Scientist: The target is RNA 2',3'-cyclic phosphodiesterase from Frankia: MATRLFVAAVPPPEVAEALLAAVRRTRAAAADLRWTTPDQWHVTFAFLGPVPDDRRAELGVRLARVARRHGPFAVETVGGGRFGDRVLWTAVRQPPPVTADASVDGIAAAAAAAAGDVAGSRASPRLTALAVGVRRAAERAGAARRNTRPLRAHLTLARVPNGRGRALEPLVELLRADVPPLPWSVERLILMSSSGGGESGSSPTYRAETVWDLVGGQPSVEGSAGR

The starting nanobody, numbered sequentially along its chain, is: QVQLVESGGGMVQPGGSLRLSCAASGFTFSDAYMSWVRRAPGKGPEWVSTIYNDGDTTNYADSVKGRFTISRDNAKNTLYLQMNSLKPEDTALYYCAADLELIFDFHWGQGTQVTVSS

Folding the sequences together gives this model.
Amino acid sequence: MATRLFVAAVPPPEVAEALLAAVRRTRAAAADLRWTTPDQWHVTFAFLGPVPDDRRAELGVRLARVARRHGPFAVETVGGGRFGDRVLWTAVRQPPPVTADASVDGIAAAAAAAAGDVAGSRASPRLTALAVGVRRAAERAGAARRNTRPLRAHLTLARVPNGRGRALEPLVELLRADVPPLPWSVERLILMSSSGGGESGSSPTYRAETVWDLVGGQPSVEGSAGR
Amino acid sequence: QVQLVESGGGMVQPGGSLRLSCAASGFTFSDAYMSWVRRAPGKGPEWVSTIYNDGDTTNYADSVKGRFTISRDNAKNTLYLQMNSLKPEDTALYYCAADLELIFDFHWGQGTQVTVSS
């Protein structure tokens, strides 16, 4: 038996509510797309595909170690983008640096980062480091091969149905206008399963299989070797 | 648009061999994890095998290990399944499946019938 798995973080309910409100105009302009629901919103750190059941225990042990090596960190959901003519998304990134000096230069640097020219991975070192750790854990557990592609952290908002043509750039512009920086914290690493979906307009069902708190940088009172 | 077209199915006696093919188009084939999934009469989908996008990393269901070999040719956008030592319980509709990692999207083909009659 194999289960389609991925490793992710999810935005908290208040951010999901704000994002749902922010995308309302775009959803109305493109009701023909397959829109995700708030309970499907996630940032994917690693896509694993079908994972054999005999790999699950080692995968879990290794992901738990990753979670102990990373602490929580601030991110924001903002704006919009697309992958080809297939997917609309909103970006997830670490907030732009804000200097202690709120000078014109510091504000300009923050504004440029907010404009989205700094695509994900280089401007988001904590997101990138977590994703690298997750991908290595999956590789060593035999649940995935090495993945060296830059992290493009995002929340998928909609997919174009197979066989449909759709110009997405006007919708990306709506998302850029309507989705302000929505701050939140990555606090947990989640092993998720996916079932259903694919052709014929059906949506996948996601289920959290295991949840780990990011506890790195916090003192641990328990040093015992677990079995 | 994504298209996955399976071929190579047919009828074969127990102990025989078949080679399935899946022609893929409408996406970057080398970016996809490719799988074979089968559906026996009256049963739900059963995962058979996956080959990762490097073309070398493979996984098999216990029921087919040592008998089936998954492979891919990224230059030809084609996925293969070599099936040896076929058994009546291998009788199923065999689907090619693509997991498009970057866009987190999943597609099935139409399937090709394999019938192993005793």

Colleague: All structures and effects on binding here are computed predictions, not measurements.

Scientist: How does the D54Y variant fare compared with the starting design?

Colleague: It is predicted to fare far worse. The binder's Asp54, in CDR2, lies against the target's Arg145 and forms a salt bridge with it. With tyrosine there, no reliable binding pose emerges. Losing the charge pairing is a likely cause, though the added bulk may matter too.

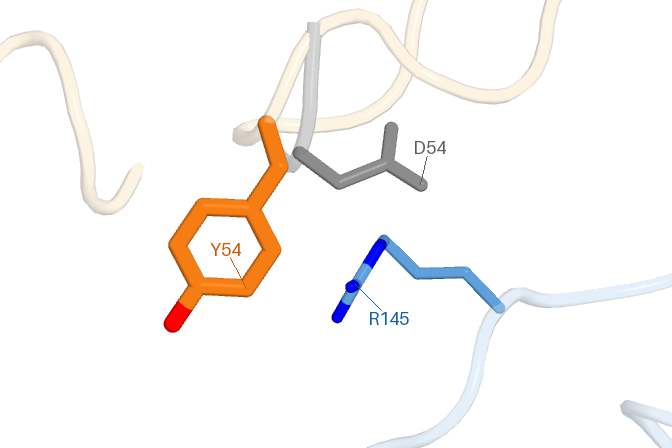
D54Y is overlaid on the earlier pose, with the old side chain gray, the new one orange and the target's Arg145 blue. Dashes in these pictures mark polar contacts in a single prediction; the text counts only contacts that most of the models share.

Scientist: Does N53F together with L102D reduce binding?

Colleague: Yes, it reduces predicted binding. Asn53 in CDR2 has no consistent contact, while Leu102 in CDR3 only grazes the target's Phe83, Arg152 and His154. The variant's placement is uncertain, and such sparse contacts don't explain the decline.

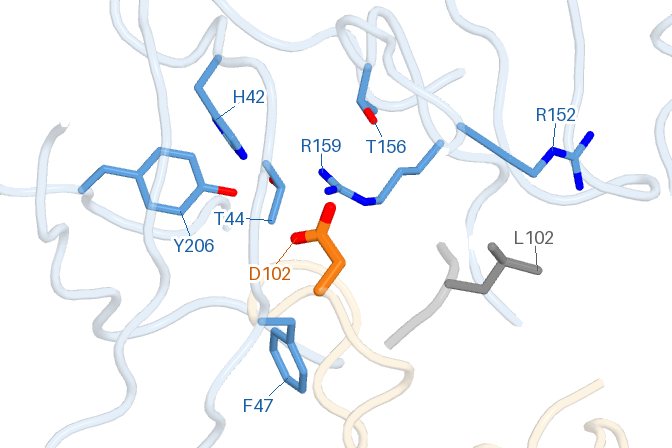
L102D is overlaid on the earlier pose, with target residues including His42, Phe47 and Arg152.

Scientist: Tell me whether Y52H with F104W improves affinity.

Colleague: No, predicted affinity drops sharply. Tyr52 in CDR2 hydrogen-bonds to the backbone of the target's Ala143 and rests against Ala143, Ala144 and Arg145. Phe104 in CDR3 sits among the target's Phe6, Thr44, Phe47 and Tyr206. The variant has no convincing pose. Histidine may fall short of that backbone, or tryptophan may crowd its neighbours.

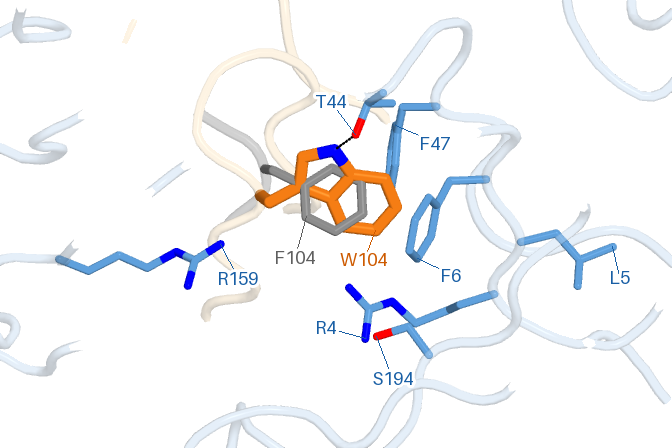
F104W is shown with target residues including Phe6, Thr44, Phe47 and Arg159.

Scientist: I'm worried G26Y with D54K might wreck binding. Should I be?

Colleague: Yes, binding is predicted to worsen greatly, with no dependable pose. Gly26 in CDR1 has no regular partner, but lysine at 54 puts a positive charge where aspartate pairs with the target's Arg145. Losing that acid would also fit the D54Y result, although G26Y may contribute.

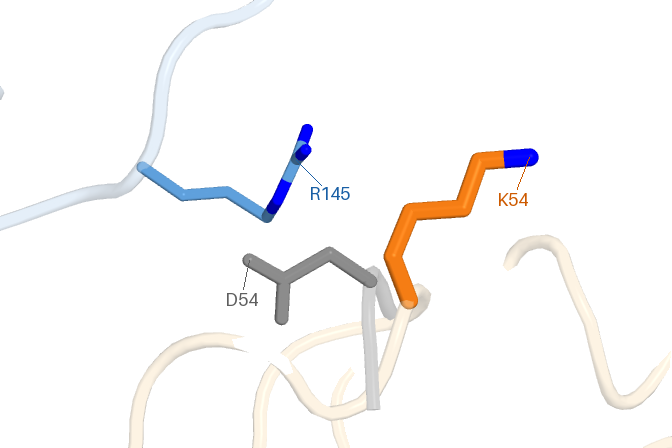
D54K is overlaid on the earlier pose beside the target's Arg145.

Scientist: Does N53D with F106E make the association less stable?

Colleague: No, the modelled association becomes far more stable, and this is now the best design so far. Position 53, previously unengaged, gains a salt bridge to the target's Arg145. Glu106 in CDR3 keeps phenylalanine's packing against the target's Arg4 and Gly198 and adds a salt bridge to Arg4. Elsewhere, framework Trp108 gains contact with the target's Gly198 and Glu199, while the binder's Tyr52 stops packing against Ala143. Pairing acids with arginines probably explains the gain, but neither substitution can be credited alone.

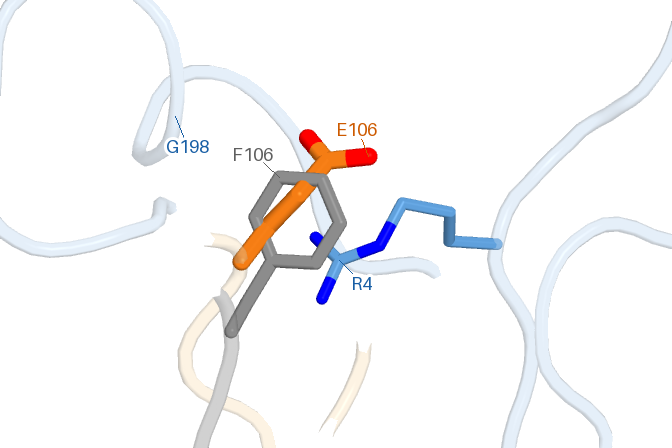
F106E is shown with the target's Arg4 and Gly198.

Scientist: With both of those carried forward, how does adding Y33W and L102E fare?

Colleague: It fares far worse in the predictions. Tyr33 in CDR1 hydrogen-bonds to the backbone of the target's Phe47 and nestles against Phe47, Leu48, Gly49 and Arg145. Leu102 now touches the target's Phe83. The variant cannot be placed reliably. A larger ring could disrupt the tyrosine's fit, and glutamate could be a poor partner for Phe83.

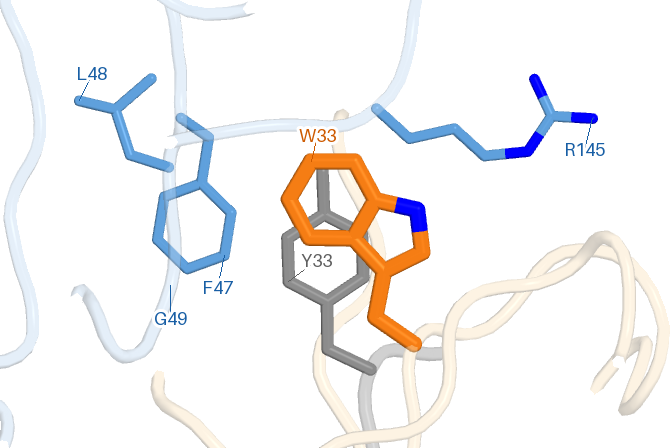
Y33W is shown with the target's Phe47, Leu48, Gly49 and Arg145.

Scientist: Does E101F with L102V reduce binding?

Colleague: Yes, it greatly reduces predicted binding and leaves the pose uncertain. Glu101 in CDR3 lies against the target's Phe47 and hydrogen-bonds to Asn147. A phenylalanine side chain cannot make that bond, and valine may be too short to reach the target's Phe83 as Leu102 does. Either could be responsible.

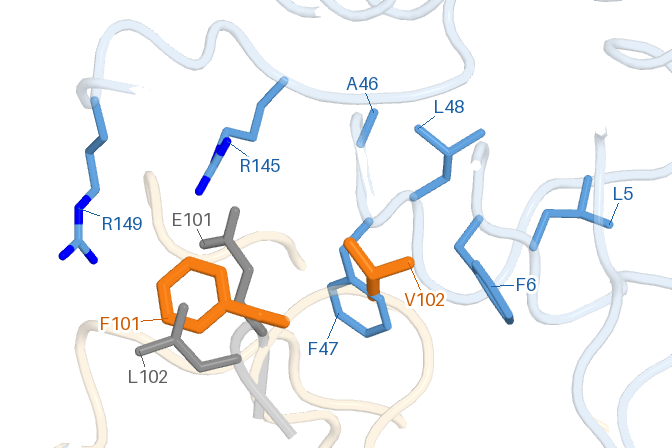
E101F and L102V are overlaid on the earlier pose, with target residues including Phe47, Arg145 and Arg149.

Scientist: Can you tell me whether Y33W with E106F improves affinity?

Colleague: No, computed affinity drops steeply, and no clear pose remains. Restoring phenylalanine at 106 gives up the salt bridge to the target's Arg4, while tryptophan again replaces the tyrosine bonded to the target's Phe47 backbone. Both variants containing Y33W do badly, but neither isolates it.

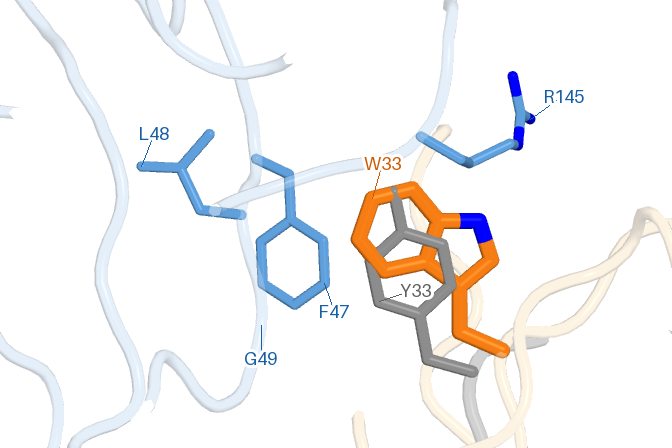
Y33W appears beside the target's Phe47, Leu48, Gly49 and Arg145.

Scientist: Should I worry that Y33E alone might wreck binding?

Colleague: Yes, binding is predicted to be much worse, with no trustworthy pose. This variant does isolate position 33. Glutamate presumably cannot reproduce the ring's packing and the hydrogen bond to the target's backbone, so having the target's Arg145 nearby is not enough to make an acid suitable.

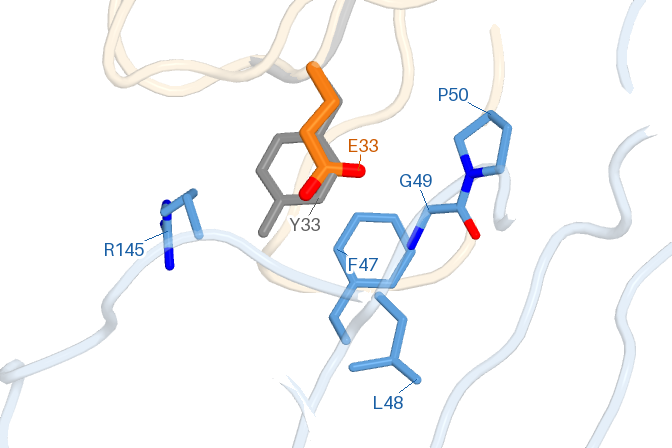
Y33E is overlaid on the earlier pose, with target residues including Phe47, Leu48, Gly49 and Arg145.

Scientist: Does Y52F make the association less stable?

Colleague: Yes, the predicted association becomes far less stable. In the best design so far, Tyr52 hydrogen-bonds to the backbones of the target's Leu48 and Ala143. Phenylalanine still rests against Ala144 and Arg145 but makes neither bond, and the binder's Tyr33 loses its contact with Arg145. Only a hydroxyl is removed, which suggests that its bonds anchor this region.

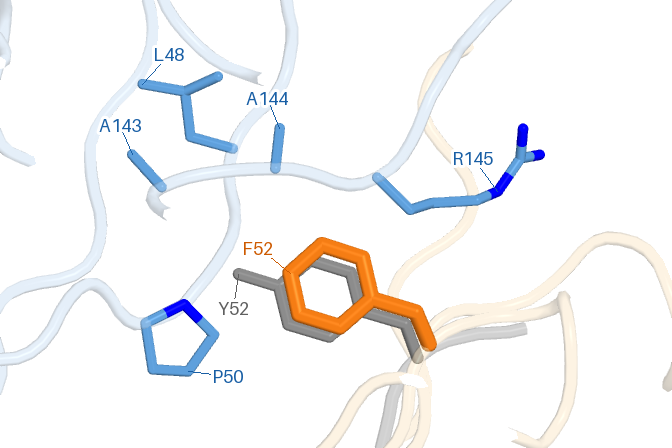
Y52F is shown with target residues including Leu48, Ala143, Ala144 and Arg145.

Scientist: How does T57D with I103P fare against the best design so far?

Colleague: It is expected to fare far worse, and its placement is unresolved. Thr57 in CDR2 only brushes the target's Arg145. Ile103 in CDR3 contacts the target's Val87 and hydrogen-bonds through its own backbone to Arg159. Proline restricts the backbone and might distort that arrangement, though T57D cannot be cleared.

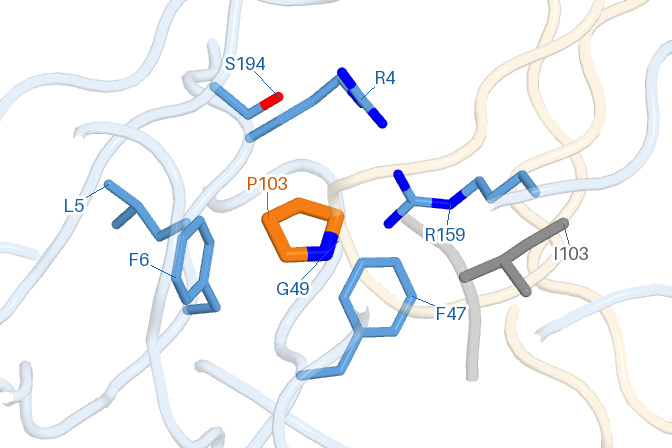
I103P is overlaid on the earlier pose, with target residues including Phe6, Phe47 and Arg159.

Scientist: Does Y52Q reduce binding?

Colleague: Yes, modelled binding falls a long way, without a credible pose. Glutamine can form hydrogen bonds, but it probably lacks the reach and shape to link the target's Leu48 and Ala143 backbones while covering Ala144 and Arg145. Together with Y52F, this suggests that the position needs both ring and hydroxyl.

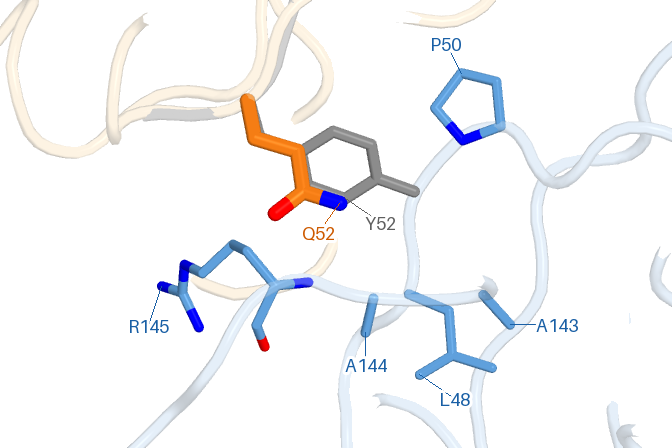
Y52Q is overlaid on the earlier pose, with target residues including Leu48, Ala143 and Arg145.

Scientist: I'd like to know whether F104E improves affinity.

Colleague: Yes, predicted affinity improves, making this the best design so far. Before the substitution, Phe104 lies against the target's Phe6 and Phe47. Glutamate gives up Phe6 but keeps Phe47, packs against Thr44, and hydrogen-bonds to His42 and Thr44. The binder's Tyr33 also gains a hydrogen bond to the target's Arg145. Despite its aromatic residues, this site apparently rewards a side chain that can engage its polar groups.

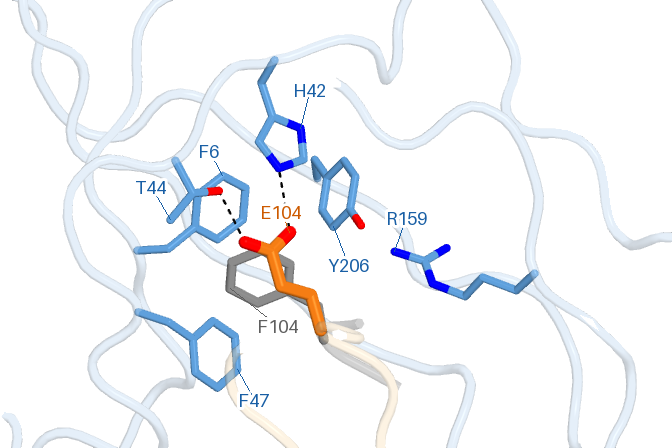
F104E is shown with target residues including Phe6, His42, Thr44 and Phe47.

Scientist: Keeping Glu104, I'm worried L100E with D105E might wreck binding. Should I be?

Colleague: No, the pair is predicted to enhance it, and both CDR3 substitutions stay. Leu100 hardly reaches the target's Arg86, whereas Glu100 forms a salt bridge with it. Glu105 preserves aspartate's salt bridge to the target's Arg34 and its contact with Arg159. The binder's Ile103 gains packing against Arg86, while Glu101 loses packing against the target's Phe47, and Glu104 against Thr44. The new salt bridge is a plausible cause, but the two substitutions are not separated.

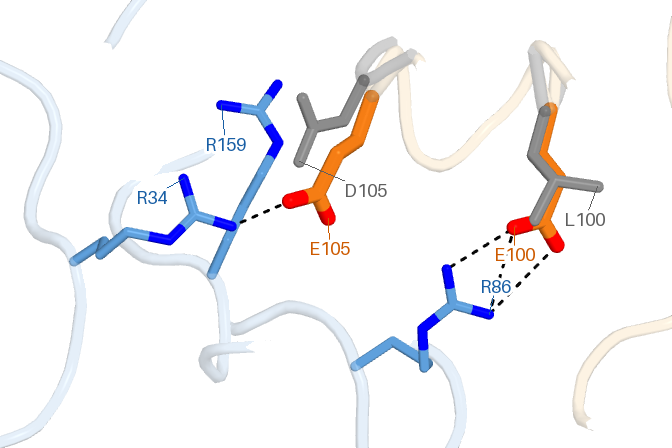
L100E and D105E are shown with the target's Arg34, Arg86 and Arg159.

Scientist: Which design is best overall?

Colleague: The one carrying N53D, L100E, F104E, D105E and F106E, which has a confidently modelled interface and is predicted to bind far better than the start: QVQLVESGGGMVQPGGSLRLSCAASGFTFSDAYMSWVRRAPGKGPEWVSTIYDDGDTTNYADSVKGRFTISRDNAKNTLYLQMNSLKPEDTALYYCAADEELIEEEHWGQGTQVTVSS

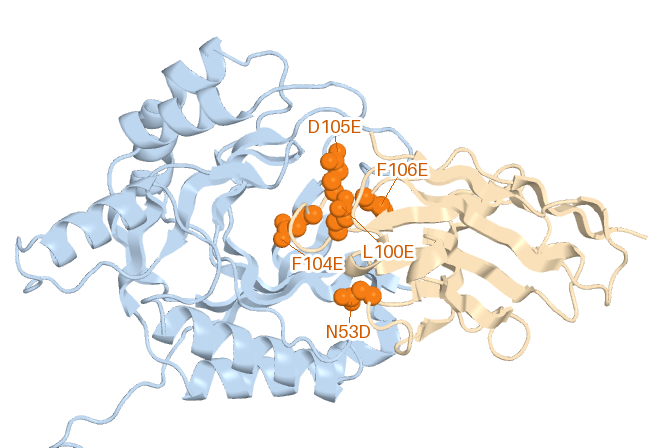
The whole final complex is shown with the target pale blue, the binder pale orange and the side chains that differ from the start as orange spheres.

Scientist: What does this target want from a binder?

Colleague: The predictions favor acids placed to meet its arginines. The binder's Asp99 and Glu106 pair with the target's Arg4, Glu105 with Arg34, Glu100 with Arg86, Asp31 with Arg149, and Asp53 and Glu101 with both Arg145 and Arg149. Asp54 also seems worth keeping, although in the final design it only packs against Arg145. At binder position 104, glutamate is favored for reaching the target's His42 and Thr44.

They also favor tyrosines at binder positions 33 and 52, which combine ring packing with hydrogen bonds to the target's backbone. Leu102 and Ile103 supply hydrophobic contact with the target's Phe83 and Val87, though neither is varied alone. The predictions argue against replacing either tyrosine or swapping the contacting acids for aromatic or positive side chains and, more tentatively, against proline at 103.